Interviewer: The site's most distinctive residue is a cysteine in the haem-attachment motif of our target, a cytochrome c from Anaerolineae.

The target sequence is: MAAAGCDHRPQATTPPEATKAPEKPAMVGDVAKGEADYNQYCIACHGPGATGVQGLGKSWVTSEFIKGQTDDQLVAFIKVGRPASDPANTTGVDMPPKGGNPALNDQQLYDIVAYMRSINKP

The starting minibinder, 75 residues long, is: SEERERAHRAFGERQMEWIRRIFLRKAREKGVPEEEFERRMREYARMVEDAQRAARMGLKRPKYSEDALNPLNLQ

In silico complex, binder last:
Amino acid sequence: MAAAGCDHRPQATTPPEATKAPEKPAMVGDVAKGEADYNQYCIACHGPGATGVQGLGKSWVTSEFIKGQTDDQLVAFIKVGRPASDPANTTGVDMPPKGGNPALNDQQLYDIVAYMRSINKP
Amino acid sequence: SEERERAHRAFGERQMEWIRRIFLRKAREKGVPEEEFERRMREYARMVEDAQRAARMGLKRPKYSEDALNPLNLQ
Repeated sequence: MAAAGCDHRPQATTPPEATKAPEKPAMVGDVAKGEADYNQYCIACHGPGATGVQGLGKSWVTSEFIKGQTDDQLVAFIKVGRPASDPANTTGVDMPPKGGNPALNDQQLYDIVAYMRSINKP
Repeated sequence: SEERERAHRAFGERQMEWIRRIFLRKAREKGVPEEEFERRMREYARMVEDAQRAARMGLKRPKYSEDALNPLNLQ
């Protein structure tokens, strides 16, 4: 009886269309401030315009990794870095937490992520 | 502002020293002559400094060739 789901409408479960109503990030980044901070703190490893430096920082412009992350996830990633032992690390060089600048605060990180989004190509 | 500028410069110097050690190690592994490495490293450091200065002045970042973004000629 009802083995095949003879229900009519579940109230609680519209199918999760996958959805993700993307949560608003914890903070909203300012692209212009993020670009300034990028050029002060990140550019030495990732290059002007975040186009990448061979053997060091990867391009943000062509990154597929960035496309798969929320802003909160990207900020958390930057806070942790990517050690050379991480299987996703293809350069053999650590990306240190916060690019080596512990003085960066959360707002600056969200600003930098906003800049990263603005230059990442579809 | 003067303290911020000093801190920014100190960070940049530490970061470039760390980067230089990485590049020197890789240059030695690939057999890049030390004089050529030093020349490329100076060019790279100047390029970074110019971009940082332009950003502080509100100017457009200078364009750079792809060769200038490959200080070790890693491929």

How do they meet?

Designer: All structures and binding changes here are computed forecasts, not measurements. That cysteine is target C45. The binder's first helix lies across it and target Y41, A44, L56 and V93. The second runs along target N39 to P48, and the tail reaches target Q54. Each round alters the baseline, the best binder so far.

Interviewer: How would H8->M + A55->E change the binder's engagement with the target?

Designer: Predicted engagement is about unchanged, so the baseline stays. In the first helix, methionine rests on target Q40 and Y41 just as histidine does. In the second, glutamate adds target A36 to alanine's contact with N39, without evident benefit.

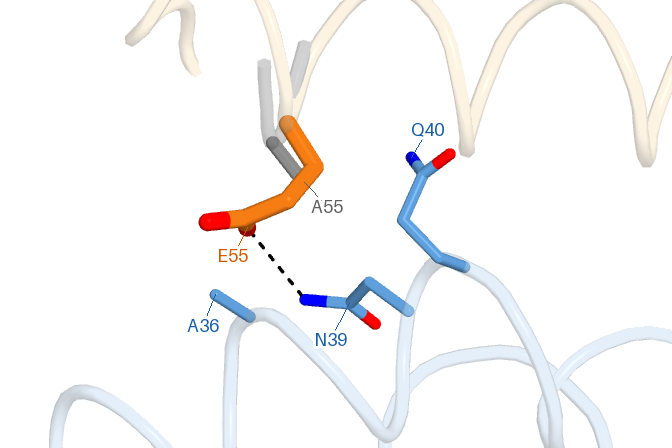
A55->E beside target A36, N39 and Q40, with the old side chain gray, the new one orange and target residues blue. Throughout, dashed lines are the polar contacts of just the one model drawn; only those that persist from model to model count as bonds in the text.

Interviewer: Would you expect L69->S + Q75->M to destabilise the complex?

Designer: No, predicted stability is much the same, and neither is kept. Serine gives up leucine's contact with target P48, and the terminal methionine loses a faint touch on target Q54. These tail contacts seem dispensable.

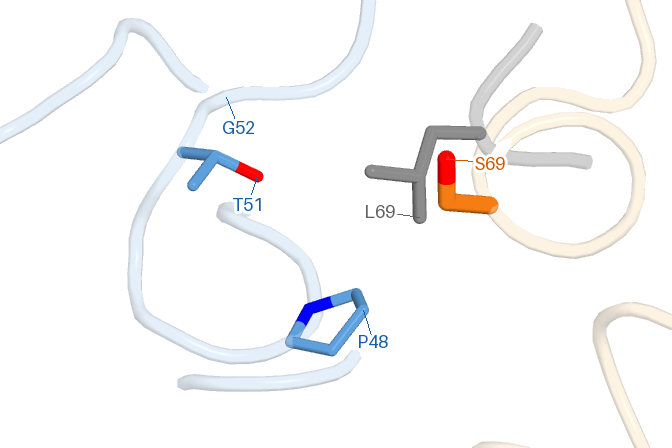
L69->S near target P48, T51 and G52.

Interviewer: Does R61->I + S65->A weaken or strengthen the binder's grip?

Designer: It strengthens the predicted grip, and both enter the baseline. Loop position 61 trades arginine against target P48 for isoleucine against target N39, while binder N70 gains a hydrogen bond to target Q54's backbone. Position 65 makes no lasting contact either way, though alanine may steady its helix. Their contributions can't be separated.

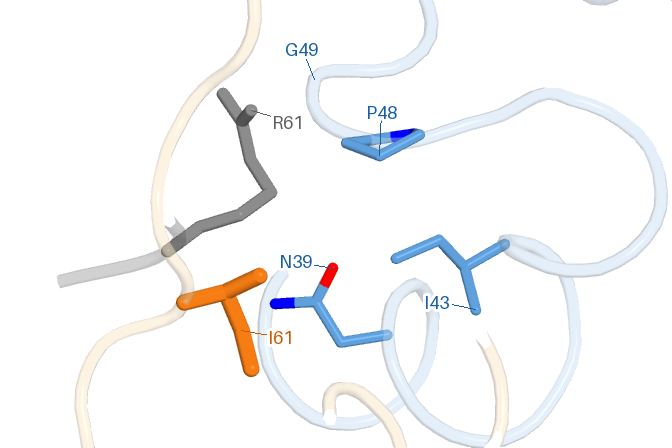
R61->I among target N39, I43, P48 and G49.

Interviewer: True or false: M47->F + Q52->R + Y64->K + D67->M would cost some binding.

Designer: False; predicted binding is retained, and so is the baseline. In the second helix, phenylalanine covers target P48 as methionine does, and arginine preserves glutamine's hydrogen bond to target Q40's backbone. Lysine drops the tyrosine's contact with P48, apparently harmlessly, and position 67 stays clear of the target.

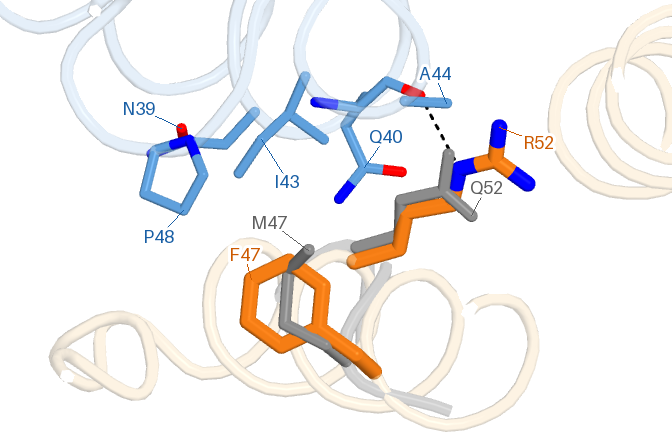
Q52->R and M47->F with target Q40, I43 and P48.

Interviewer: I only have budget for variants that improve binding. Does F23->M + A55->E qualify?

Designer: It doesn't; predicted binding is flat. Methionine keeps phenylalanine's hydrophobic contact with target L56 but loses V53. Glutamate now hydrogen-bonds to target N39, which may earn little because water competes for such polar groups.

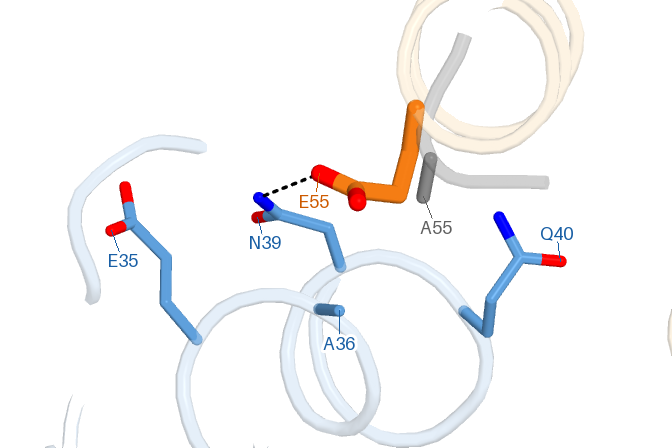
A55->E beside target E35, A36, N39 and Q40.

Interviewer: What does K26->I + Q52->N do to engagement?

Designer: It leaves modelled engagement about level, so neither stays. Isoleucine cannot make lysine's hydrogen bond to target T91's backbone and only grazes G55. The shorter asparagine moves its backbone hydrogen bond from target Q40 to N39.

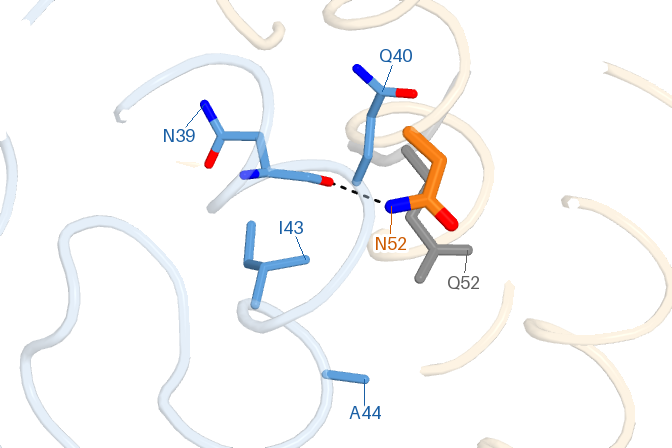
Q52->N with target N39, Q40, I43 and A44.

Interviewer: Would F23->Y + A65->L destabilise the complex?

Designer: Yes, that is the prediction, and both are dropped. Tyrosine's hydroxyl bonds to target Q54's backbone, but the ring leaves V53, and binder M47 and I61 lose their contacts. A polar tip may suit this greasy patch poorly, though L65, which has no target contact, could also be responsible.

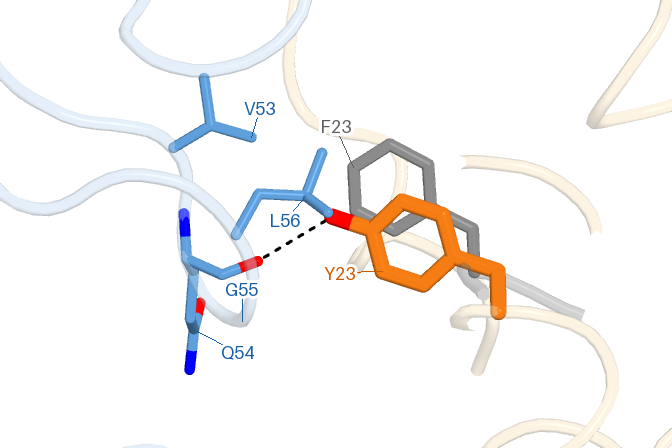
F23->Y against target V53, Q54, G55 and L56.

Interviewer: Is the grip weaker or stronger with H8->Y + F23->E + R56->E + P62->Y?

Designer: Weaker in the model, so the baseline stands. Y8 loses histidine's hydrogen bond to target Y41, E56 lets go of target Q40, and position 62 remains out of contact. E23 merely brushes target V53 and L56, where a charge is plausibly a poor substitute for a hydrophobic ring.

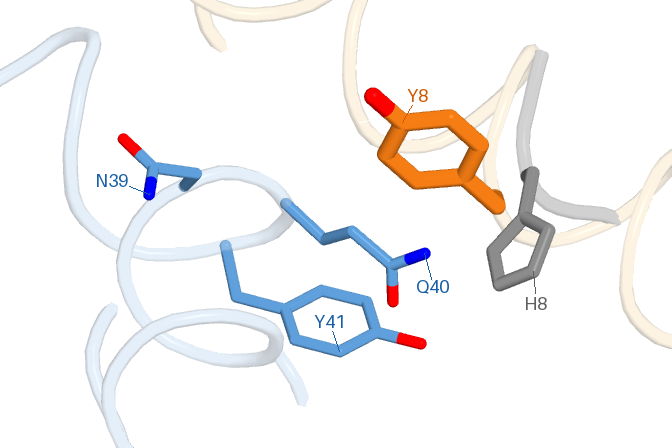
H8->Y near target N39, Q40 and Y41.

Interviewer: True or false: I19->F + K26->Q would cost some binding.

Designer: True, predicted binding falls sharply, and the discarded variant has no reliable placement on the target. Binder I19 nestles against target A44, C45 and L56, where phenylalanine may simply not fit. K26's bond to target T91 seems a less likely cause, since losing it is tolerated with isoleucine.

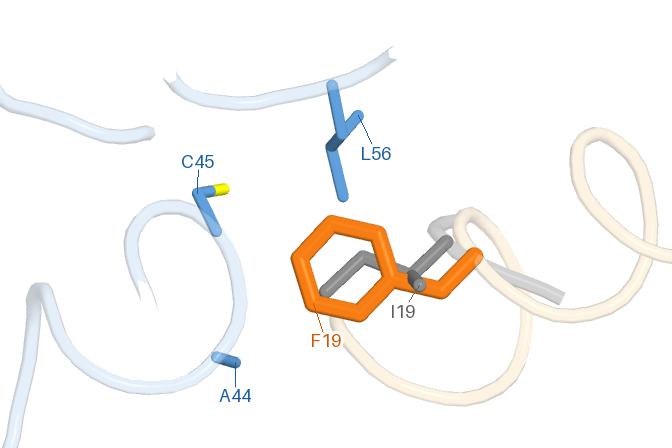
I19->F with target A44, C45 and L56.

Interviewer: Does R56->T + Y64->L earn a place in the budget?

Designer: It doesn't; predicted binding goes down. Leucine still touches target P48, as tyrosine does, but threonine hardly reaches target Q40, and binder Q52 loses its packing there too. Arginine's long side chain may help hold that edge.

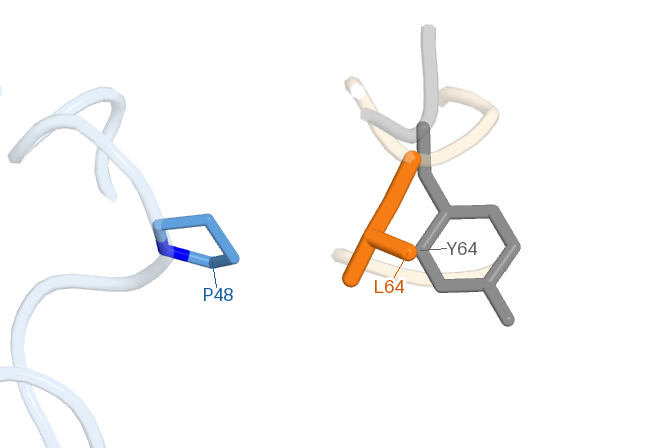
Y64->L at target P48, with the old binder overlaid on the new pose.

Interviewer: How would I22->V + P62->N + Y64->M + L72->W change engagement?

Designer: It weakens predicted engagement, and none is kept. Binder I22 bridges target L56 and V93, whereas valine, one carbon smaller, reaches only V93. That broken hydrophobic bridge is a reasonable suspect. M64 also leaves target P48, and neither N62 nor W72 settles on the target.

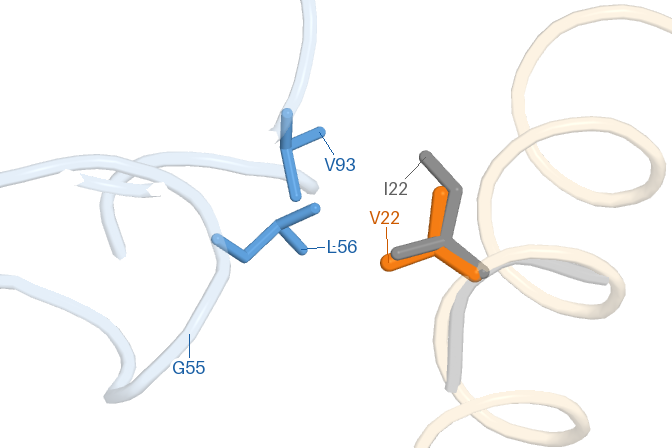
I22->V with target G55, L56 and V93.

Interviewer: Would you expect Y44->L + Q52->R to destabilise the complex?

Designer: Yes, the model has it destabilised, so the baseline holds. Binder Y44, in the second helix, hydrogen-bonds to target A44's backbone and leans on V53; leucine does neither. R52 keeps its contacts with target Q40 and is tolerated in an earlier round, which points toward the missing tyrosine.

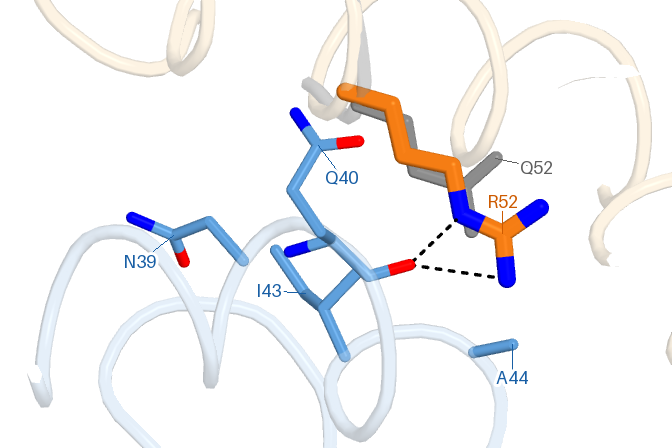
Q52->R beside target N39, Q40, I43 and A44.

Interviewer: Does E43->A + N70->P weaken or strengthen the grip?

Designer: It strengthens the computed grip, and both join the baseline. Proline gives up asparagine's bond to target Q54 and just skims V53, but binder L74 and Q75 now hydrogen-bond to Q54 through their backbones. Proline's rigidity may organise the tail. Position 43 has no target contact before or after, so any effect there is probably indirect.

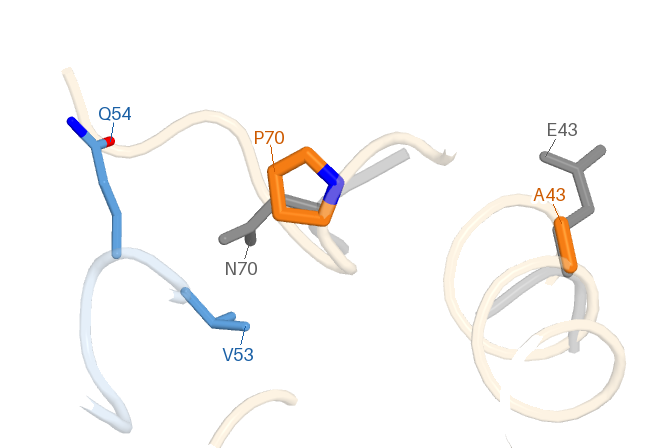
N70->P and E43->A, shown with target V53 and Q54.

Interviewer: True or false: W18->R + I19->V + F23->L + A68->V would cost some binding.

Designer: False; predicted binding rises, and all four are carried forward. Along the first helix, arginine exchanges tryptophan's contact with target V93 for a hydrogen bond to D94's backbone. V19 keeps target A44 and L56 but releases C45, and L23 shifts from target L56 to V53. In the tail, V68 brushes target P48.

Smaller hydrophobic residues may let the helices seat better: binder I22 regains target L56, K26 bonds to target T91, and Y44 adds a bond to target I43's backbone. No single replacement can claim the gain.

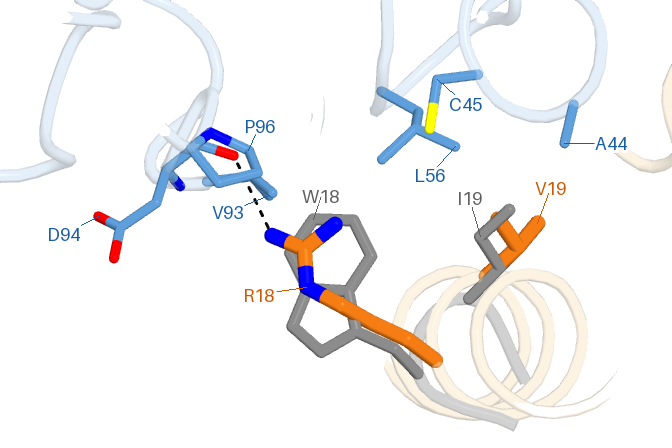
W18->R and I19->V with target A44, L56, V93 and D94.

Interviewer: Does Q15->E + Y44->V qualify for the budget?

Designer: It doesn't; predicted binding drops steeply, with no trustworthy arrangement of the complex. In the baseline, binder Q15 bonds to target Y41's backbone, and binder Y44 to that of target I43 and A44. Neither glutamate's carboxylate nor valine's side chain can donate to a backbone carbonyl, so two anchors probably go at once.

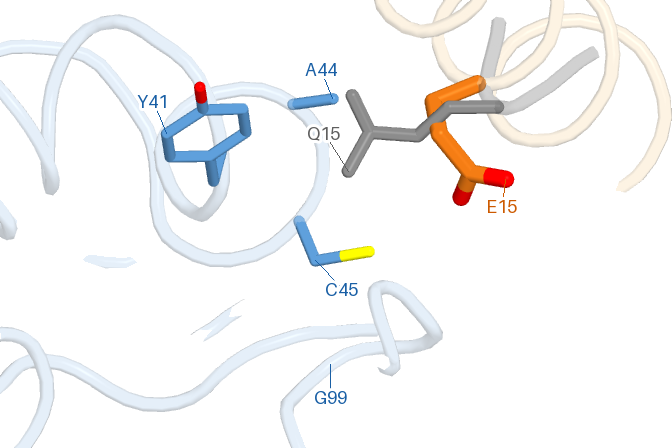
Q15->E with target Y41, A44, C45 and G99.

Interviewer: How does engagement respond to E13->R + Q52->R + I61->E + P70->S?

Designer: It is predicted to weaken greatly, so all are dropped. R13 has no target contact, and R52 still bonds to target Q40. But E61 loosens isoleucine's hold on target N39, and S70 loosens proline's on target V53. Polar replacements may unsettle these loop positions, though the contacts hardly explain so large a fall.

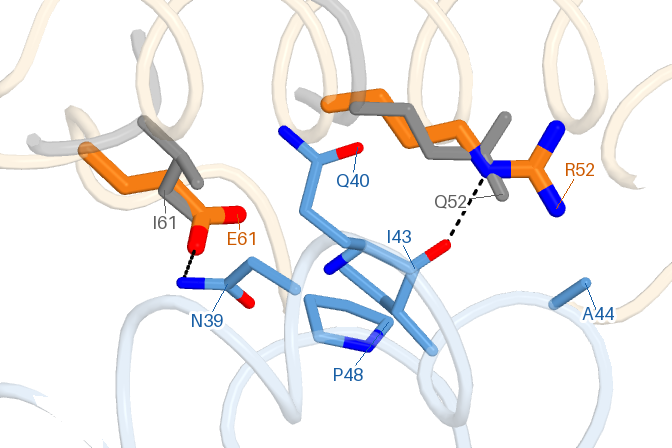
Q52->R and I61->E near target N39, Q40, I43 and P48.

Interviewer: Would H8->N + V68->T destabilise the complex?

Designer: Yes, predicted stability falls, and the baseline remains. Asparagine hydrogen-bonds to target Y41, which histidine only grazes here. However, T68 loses valine's faint touch on target P48, binder Q52 leaves target Q40, and binder P70 leaves target V53. One new bond may not repay losses elsewhere.

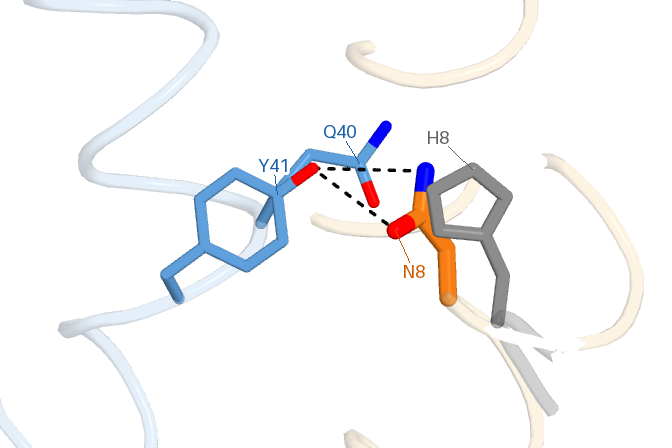
H8->N beside target Q40 and Y41.

Interviewer: Does I22->P + A55->Y loosen or tighten the grip?

Designer: It loosens the modelled grip severely, and neither stays. Proline abandons target L56 and V93, and probably distorts the first helix, since binder Q15 and V19 both lose target A44. Tyrosine at 55 reaches target E35 but gives up alanine's contact with Q40.

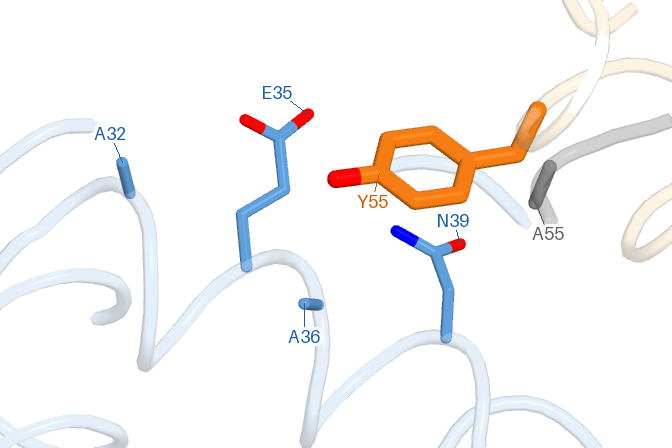
A55->Y near target E35, A36 and N39, with the old binder overlaid on the new pose.

Interviewer: True or false: H8->M + R18->Q + I22->Y + Q52->L would cost some binding.

Designer: True, the predicted loss is large, and no dependable binding position emerges. Tyrosine may crowd isoleucine's place between target L56 and V93. Leucine cannot make Q52's side-chain hydrogen bond, and glutamine may fall short of target D94. M8 is tolerated earlier, but the cause remains unresolved.

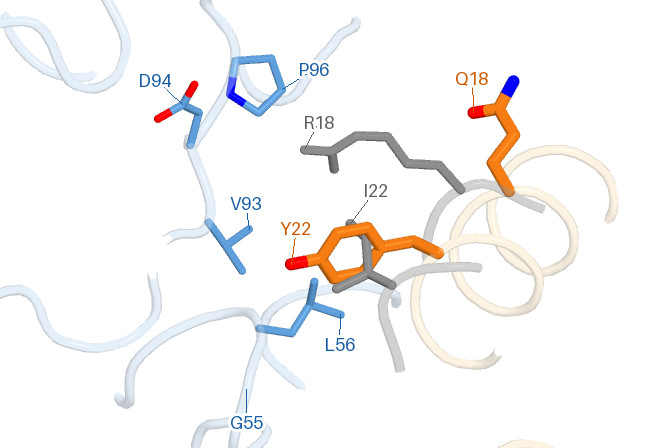
I22->Y and R18->Q with target L56, V93, D94 and P96.

Interviewer: Which design comes out best overall?

Designer: The one carrying W18->R + I19->V + F23->L + E43->A + R61->I + S65->A + A68->V + N70->P. Its predicted binding is far better than the starting design's, and its interface is modelled with confidence.

Its sequence is: SEERERAHRAFGERQMERVRRILLRKAREKGVPEEEFERRMRAYARMVEDAQRAARMGLKIPKYAEDVLPPLNLQ

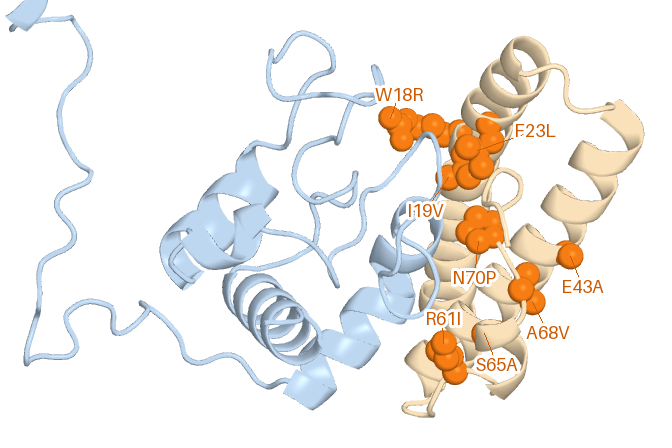
The whole final complex, target pale blue and binder pale orange, with side chains that differ from the start as orange spheres.

Interviewer: So what does this target want from a binder?

Designer: The predictions favour moderately sized hydrophobic side chains on the first helix: binder V19, I22 and L23 covering target A44, V53, L56 and V93. Around them, they favour hydrogen-bond donors facing the target's backbone: binder Q15 to target Y41, Y44 to target I43 and A44, R18 to target D94, and Q52 to target Q40. At the edges, they favour binder R56 against target Q40, I61 against target N39, and P70 against target V53.

They disfavour designs with an aromatic ring at binder 19, a smaller, bulkier or helix-breaking residue at 22, polar groups at 23, or no tyrosine at 44. Extra polar contacts at 8 and 55 bring no predicted gain. Because replacements come in groups, each single-position preference is an inference.